# Designing a minibinder against a winged helix-turn-helix domain

The binder covered a stretch of helix and two neighbouring loops on a winged helix-turn-helix domain-containing protein from Nonomuraea, a surface mixing charged and nonpolar side chains. Nothing was tested at the bench: all structures and changes in binding described here were computed.

Target sequence: MGRDKPLYRHIAGEIRERIKAGDLAARQQIPSEVTLVRSYEAARETVRRAIALLRDEGWVYSVPHRGTYVSPEEQWPSTTAGN

Starting sequence of the 78-residue binder: GPFPDEDLDPEDEAILDELDRILAEINAADDPEELAALAAAARGLLERNRRRARQNPYLREMVPAYRRIFYRRLRRRA

A model of the two together, with the target as the first chain:
């Protein structure tokens, strides 16, 4: 039950780290909604919430009928003093 | 992968929404009788919609994924 981090934040965090590490390159398609549901054993709504968080943060953008893609690197929010 | 909200008619969308609701209730339930009722509801929903799932590529992928989630969740609670 209650945990230190909701599942959707965990999913978003893992995708964010893959983007930062270069495992998912700018403009590359991230794993599909079905793939994420299957691999995380998470409800569709949870996966959608994770993607919405990433989109709101600027890490990804969605294209109807195509999927969700890593944003161009110049749009990534991690360009601040943290490094 | 298919983007679900443009190729999925309202009945198919409702099926997935109901699966999400049942899963949320299973995750919150503590009572074995409630869990049994939820398991029966999930099984019935999946069974009633077998034909539609064969006809829609997105449901064809999602329904087995949900069946696996239900199986794993309910075995852990058994």
């Amino acid at each position: 039950m209650g945990r230190d981090k909701p599942l959707y934040r965990h999913i978003a965090g893992e995708i964010r780290e893959r983007i930062k590490a270069g495992d998912l390159a700018a403009r590359q398609q991230i794993p599909s909604e079905v793939t994420l549901v299957r691999s995380y054993e998470a409800a569709r709504e949870t996966v959608r919430r994770a993607i919405a968080l990433l989109r709101d943060e600027g890490w990804v953008y969605s294209v109807p009928h195509r999927g969700t893609y890593v944003s161009p690197e110049e749009q990534w929010p991690s360009t601040t003093a943290g490094n | 992968g298919p983007f679900p909200d443009e190729d999925l008619d309202p009945e198919d969308e409702a099926i997935l929404d109901e699966l999400d609701r049942i899963l949320a209730e299973i995750n919150a339930a503590d009572d074995p009788e409630e869990l049994a009722a939820l398991a029966a509801a999930a099984r019935g929903l999946l069974e009633r919609n077998r034909r539609r799932a064969r006809q829609n590529p997105y449901l064809r992928e999602m329904v087995p994924a949900y069946r696996r989630i239900f199986y794993r969740r309910l075995r852990r609670r058994a």

Each mutant was made from the best design so far and compared with it.

## The helices around the target's Arg44 and Val37

With glutamate in place of Leu16, in the binder's first helix, the modelled interface deteriorated sharply. Leucine had rested against the target's Arg44, and the mutant could not be placed reliably. Although glutamate can pair with arginine, this site probably needed a nonpolar neighbour for the arginine's long stem.

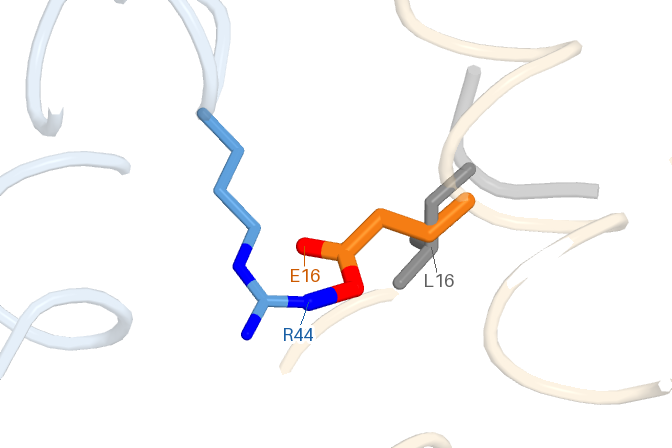
Glutamate in place of Leu16 near the target's Arg44, with the old side chain gray, the new one orange and the target blue. These views use one predicted model apiece and draw its polar contacts as dashes; the discussion ignores those that don't recur across predictions.

Proline in place of Asp7, together with leucine in place of Met62, made the modelled interface deteriorate. Neither residue at loop position 7 touched the target consistently. Met62, in the third helix, had reached the target's Glu33, Val34, Val37 and Arg44, whereas leucine met only the valines. Shorter reach was a plausible cause, though the substitutions were not tested separately.

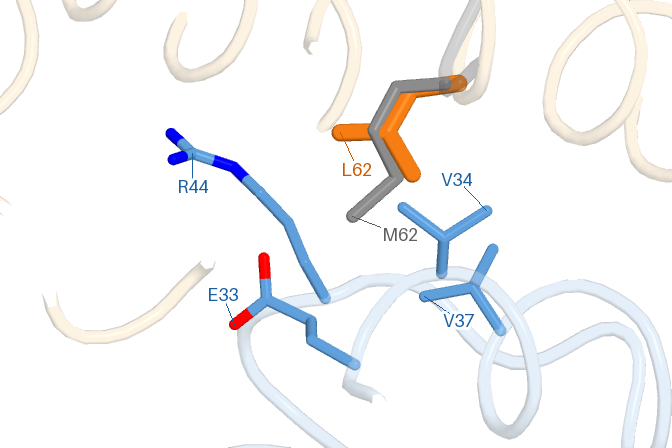
Leucine in place of Met62, with the target's Glu33, Val34, Val37 and Arg44.

The modelled interface also deteriorated with leucine in place of Ile69, further along the third helix. Isoleucine had lain against the target's Val37 and Glu41, but leucine kept only Glu41. New polar contacts elsewhere apparently did not make up for the lost nonpolar fit.

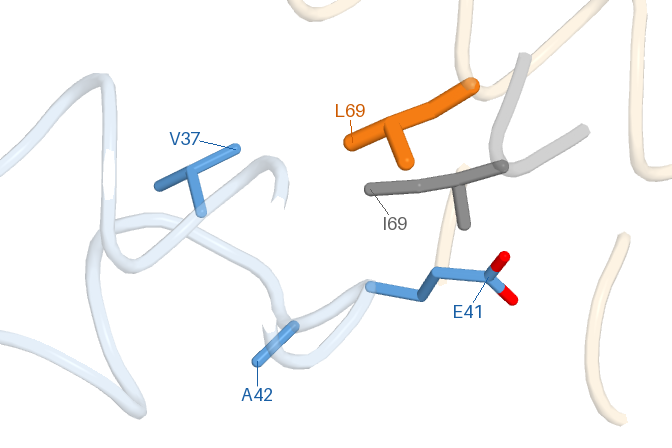
Leucine in place of Ile69, with the target's Val37, Glu41 and Ala42.

Glutamine in place of the binder's Met62 caused a large deterioration in the modelled interface. No dependable binding arrangement emerged. Glutamine is nearly as long as methionine, but its polar amide was probably ill suited to the target's two valines.

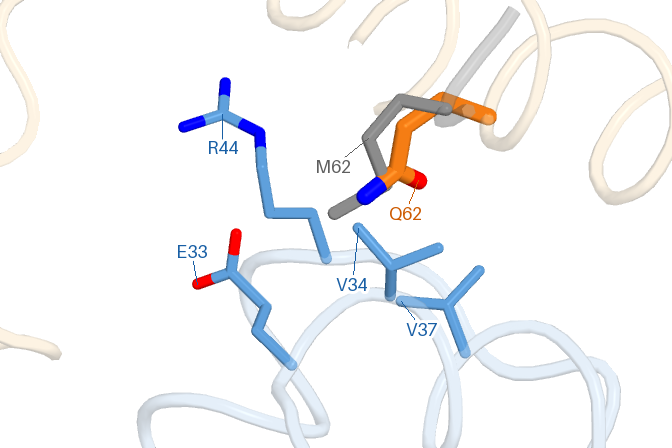
Glutamine in place of Met62, with the target's Glu33, Val34, Val37 and Arg44.

When arginine stood in place of Asp20, in the first helix, the modelled interface deteriorated severely. Aspartate had touched the target's Ala43 and hydrogen-bonded to the backbone of Arg44 and Glu45, despite Glu45's like charge. The mutant's position was uncertain, probably because arginine cannot accept those bonds.

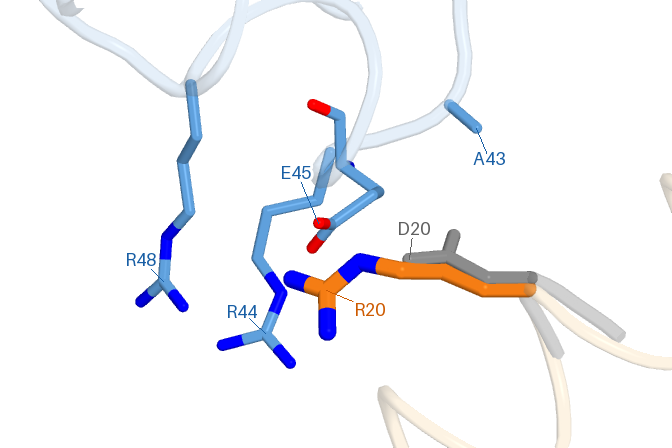
Arginine in place of Asp20, overlaid on the earlier complex, with the target's Ala43, Arg44, Glu45 and Arg48.

Asparagine in place of the binder's Asp20 likewise brought a steep deterioration in the modelled interface. Even this similarly shaped residue left the complex poorly defined. Together, the two mutants suggested that the target's backbone NH groups, at the start of a helix, called for a negatively charged carboxylate.

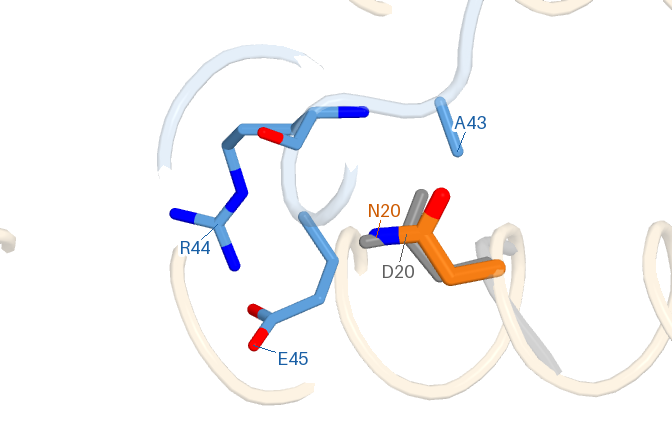
Asparagine in place of Asp20, overlaid on the earlier complex, with the target's Ala43, Arg44 and Glu45.

## The N-terminal loop and the flanking side chains

With threonine in place of Pro4, in the binder's N-terminal loop, the modelled interface improved. Proline had leaned on the target's Glu33, while threonine lay against His65, and the binder's Asp17 lost its salt bridge to the target's Arg44. A less constrained backbone may have let the loop settle more comfortably. Thr4 was carried forward.

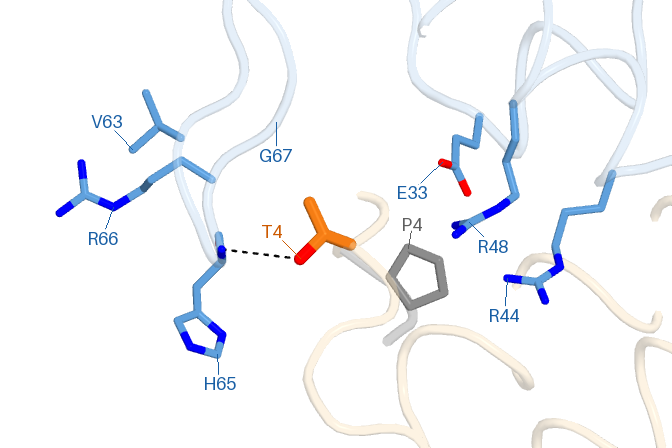
Threonine in place of Pro4, with target residues including Glu33, His65 and Arg66.

Phenylalanine in place of Glu13 and tryptophan in place of Tyr58 together made the modelled interface deteriorate greatly. In the first helix, Glu13 had formed a salt bridge with the target's Arg44. In the third, Tyr58 had touched that arginine and hydrogen-bonded to the target's Glu33. The mutant had no convincing placement; lost polar bonds or added bulk at either site could have been responsible.

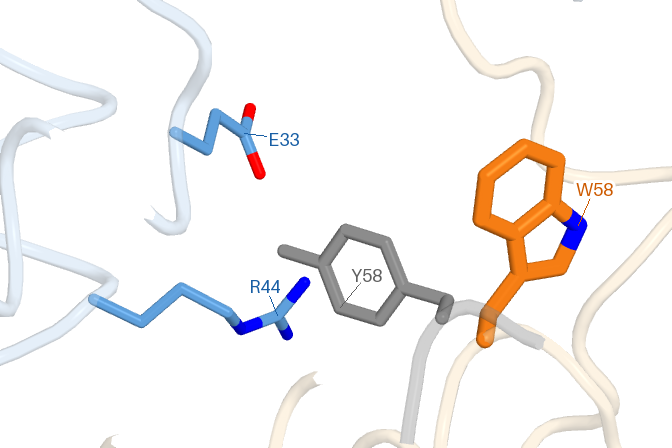
Tryptophan in place of Tyr58, overlaid on the earlier complex, with the target's Glu33 and Arg44.

Glutamate in place of Arg68, in the third helix, improved the modelled interface. The binder's arginine had sat near the target's Arg38, positive beside positive, whereas glutamate formed a salt bridge with it. Turning repulsion into attraction was the likely benefit, and Glu68 joined Thr4 in the best design so far.

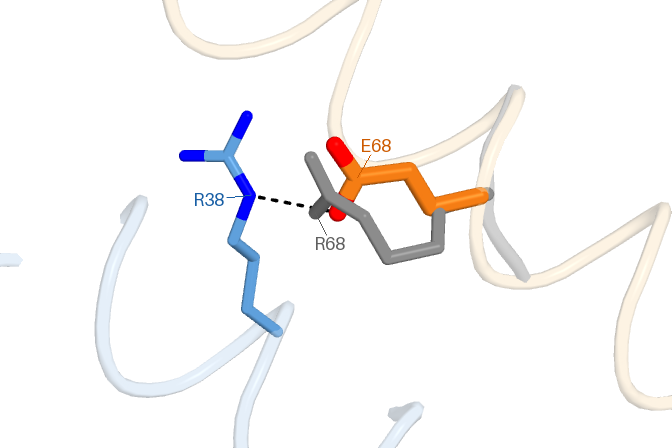
Glutamate in place of Arg68, with the target's Arg38.

Histidine in place of Leu23, in the first helix, left the modelled interface essentially unchanged. Like leucine, it lay against the target's Ala42 and Ala43, and it added a hydrogen bond to the backbone of Glu41. That bond may only have repaid the cost of shielding a polar ring from water. Leucine stayed.

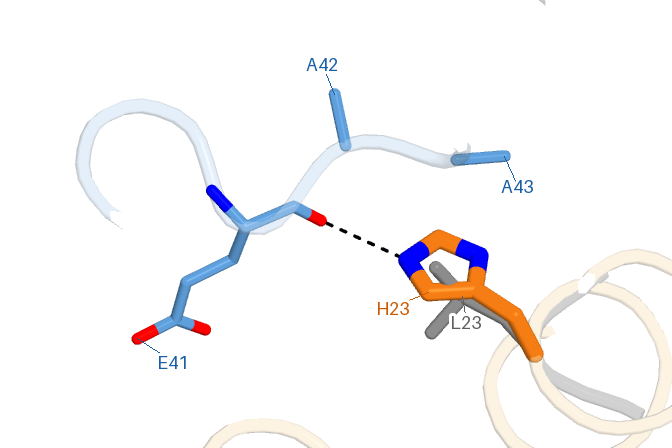
Histidine in place of Leu23, with the target's Glu41, Ala42 and Ala43.

The modelled interface deteriorated with histidine in place of Glu6, in the N-terminal loop. Glutamate had touched the target's Pro64 and His65, hydrogen-bonding to both the backbone and side chain of the latter. Histidine merely rested against His65. The missing bonds probably outweighed the return of the salt bridge between the binder's Asp17 and the target's Arg44.

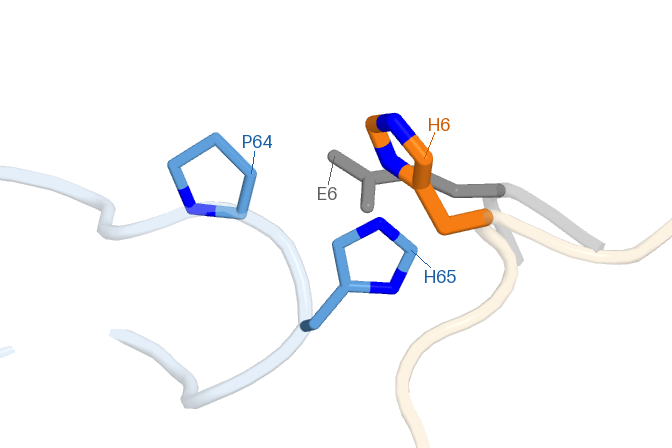
Histidine in place of Glu6, with the target's Pro64 and His65.

A mutant with tyrosine in place of Phe3 and threonine in place of Tyr58 saw the modelled interface deteriorate. At loop position 3, a glancing contact shifted from the target's Glu33 to His65. In the third helix, the short threonine lost tyrosine's hydrogen bond to the target's Glu33 and its contact with Arg44. This seemed the likelier cause, although the pairing left the question open.

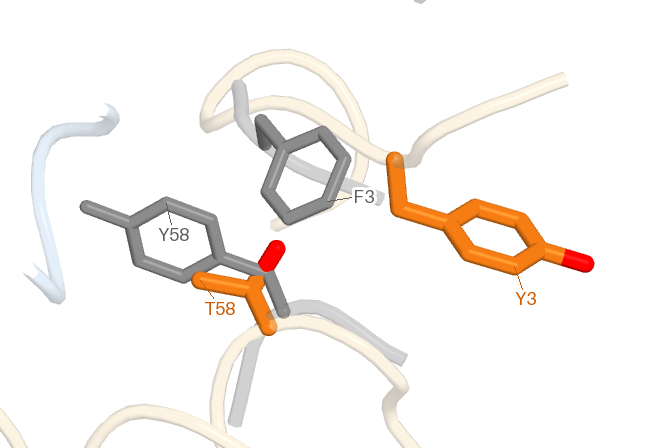
Tyrosine in place of Phe3 and threonine in place of Tyr58, with the earlier binder overlaid on the new complex and no target residue near enough to draw.

## The third helix and the target's Arg38 to Ala43

Isoleucine in place of both Pro64 and Arg73, in the binder's third helix, improved the modelled interface. Position 64 only grazed the target's Arg38 before and after, while position 73 gave up a salt bridge and a backbone hydrogen bond to the target's Glu41. Elsewhere, the binder's Arg72 gained a hydrogen bond to the backbone of Arg38, and its Tyr58 shifted its packing from the target's Arg44 to Val34.

These contacts did not readily explain the gain. Removing a proline may have steadied the helix, but neither substitution was tested alone. Both were carried forward.

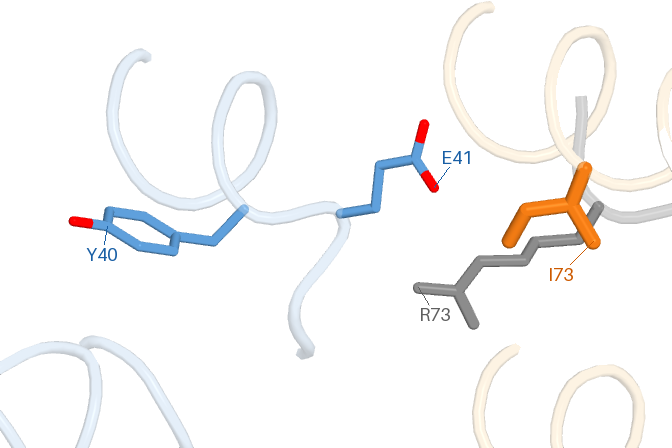
Isoleucine in place of Arg73, with the target's Tyr40 and Glu41.

With glutamate in place of the binder's Met62, the modelled interface deteriorated drastically. No trustworthy complex was obtained. As with glutamine, a polar group was probably unwelcome against the target's Val34 and Val37, and its Glu33 may have added repulsion.

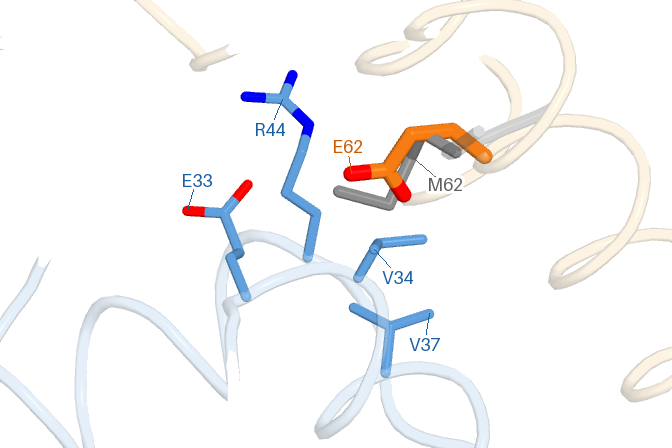
Glutamate in place of Met62, with the target's Glu33, Val34, Val37 and Arg44.

Glutamine in place of Ala65, in the third helix, led the modelled interface to deteriorate. Alanine had sat against the target's Arg38, and glutamine reached Val34 as well. However, the binder's Glu68 and Arg72 both lost their bonds to Arg38, suggesting that the larger side chain crowded it.

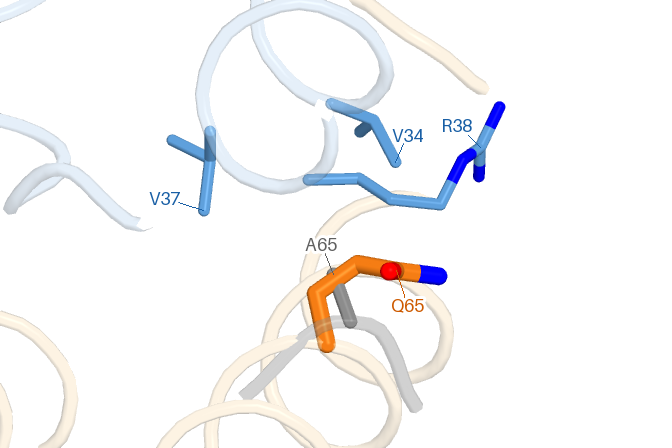
Glutamine in place of Ala65, with the target's Val34, Val37 and Arg38.

For asparagine in place of Leu23, in the first helix, the modelled interface deteriorated heavily. Leucine had covered the target's Ala42 and Ala43, but asparagine only brushed them and Glu41. A new salt bridge between the binder's Glu61 and the target's Arg38 did not compensate. Since histidine had been tolerated, coverage of the alanines seemed to matter more than strict hydrophobicity.

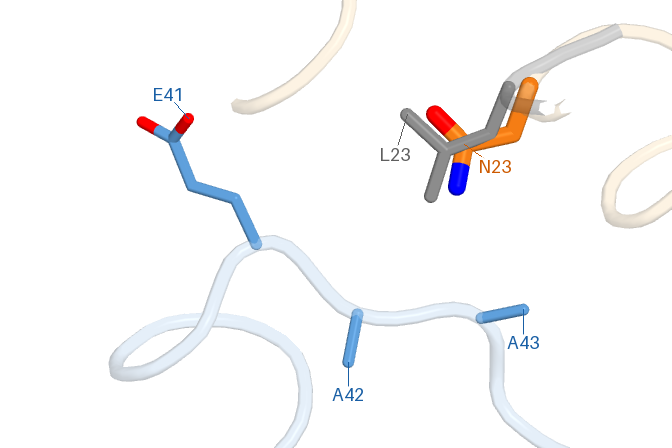
Asparagine in place of Leu23, with the target's Glu41, Ala42 and Ala43.

## The complex as a whole

The best design overall carried Thr4, Ile64, Glu68 and Ile73. Its interface was confidently modelled and greatly improved over that of the starting design.

Final sequence: GPFTDEDLDPEDEAILDELDRILAEINAADDPEELAALAAAARGLLERNRRRARQNPYLREMVIAYREIFYRILRRRA

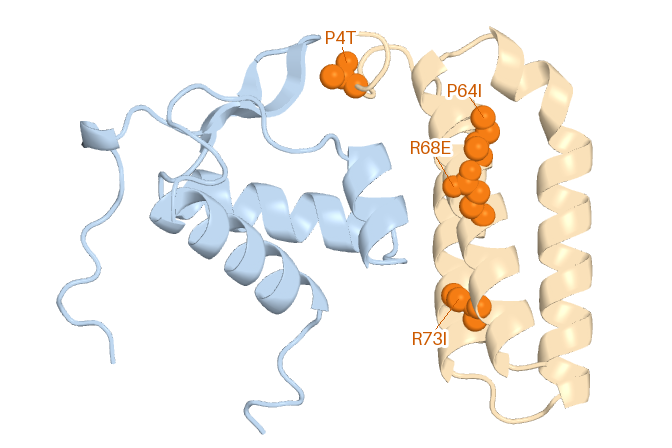
The final complex, with the target pale blue, the binder pale orange and the side chains that differ from the start as orange spheres.

The predictions favored a nonpolar centre, with the binder's Met62 and Ile69 over the target's valines, Leu16 against its Arg44, and a side chain as substantial as leucine or histidine at position 23 over its two alanines. Around this they favored well-placed carboxylates: Asp20 on the target's backbone at Arg44 and Glu45, Glu6 at its His65, and Glu68 opposite its Arg38. A small residue at binder position 65 and threonine rather than proline at position 4 were also preferred. Support for Glu13, Tyr58, Ile64 and Ile73 was less direct, coming from paired substitutions.

The changes predicted to be worth avoiding were polar residues at binder position 62, glutamate at 16, asparagine at 23, loss of the carboxylate at 6 or 20, added bulk at 65, and a positive charge at 68 facing the target's Arg38.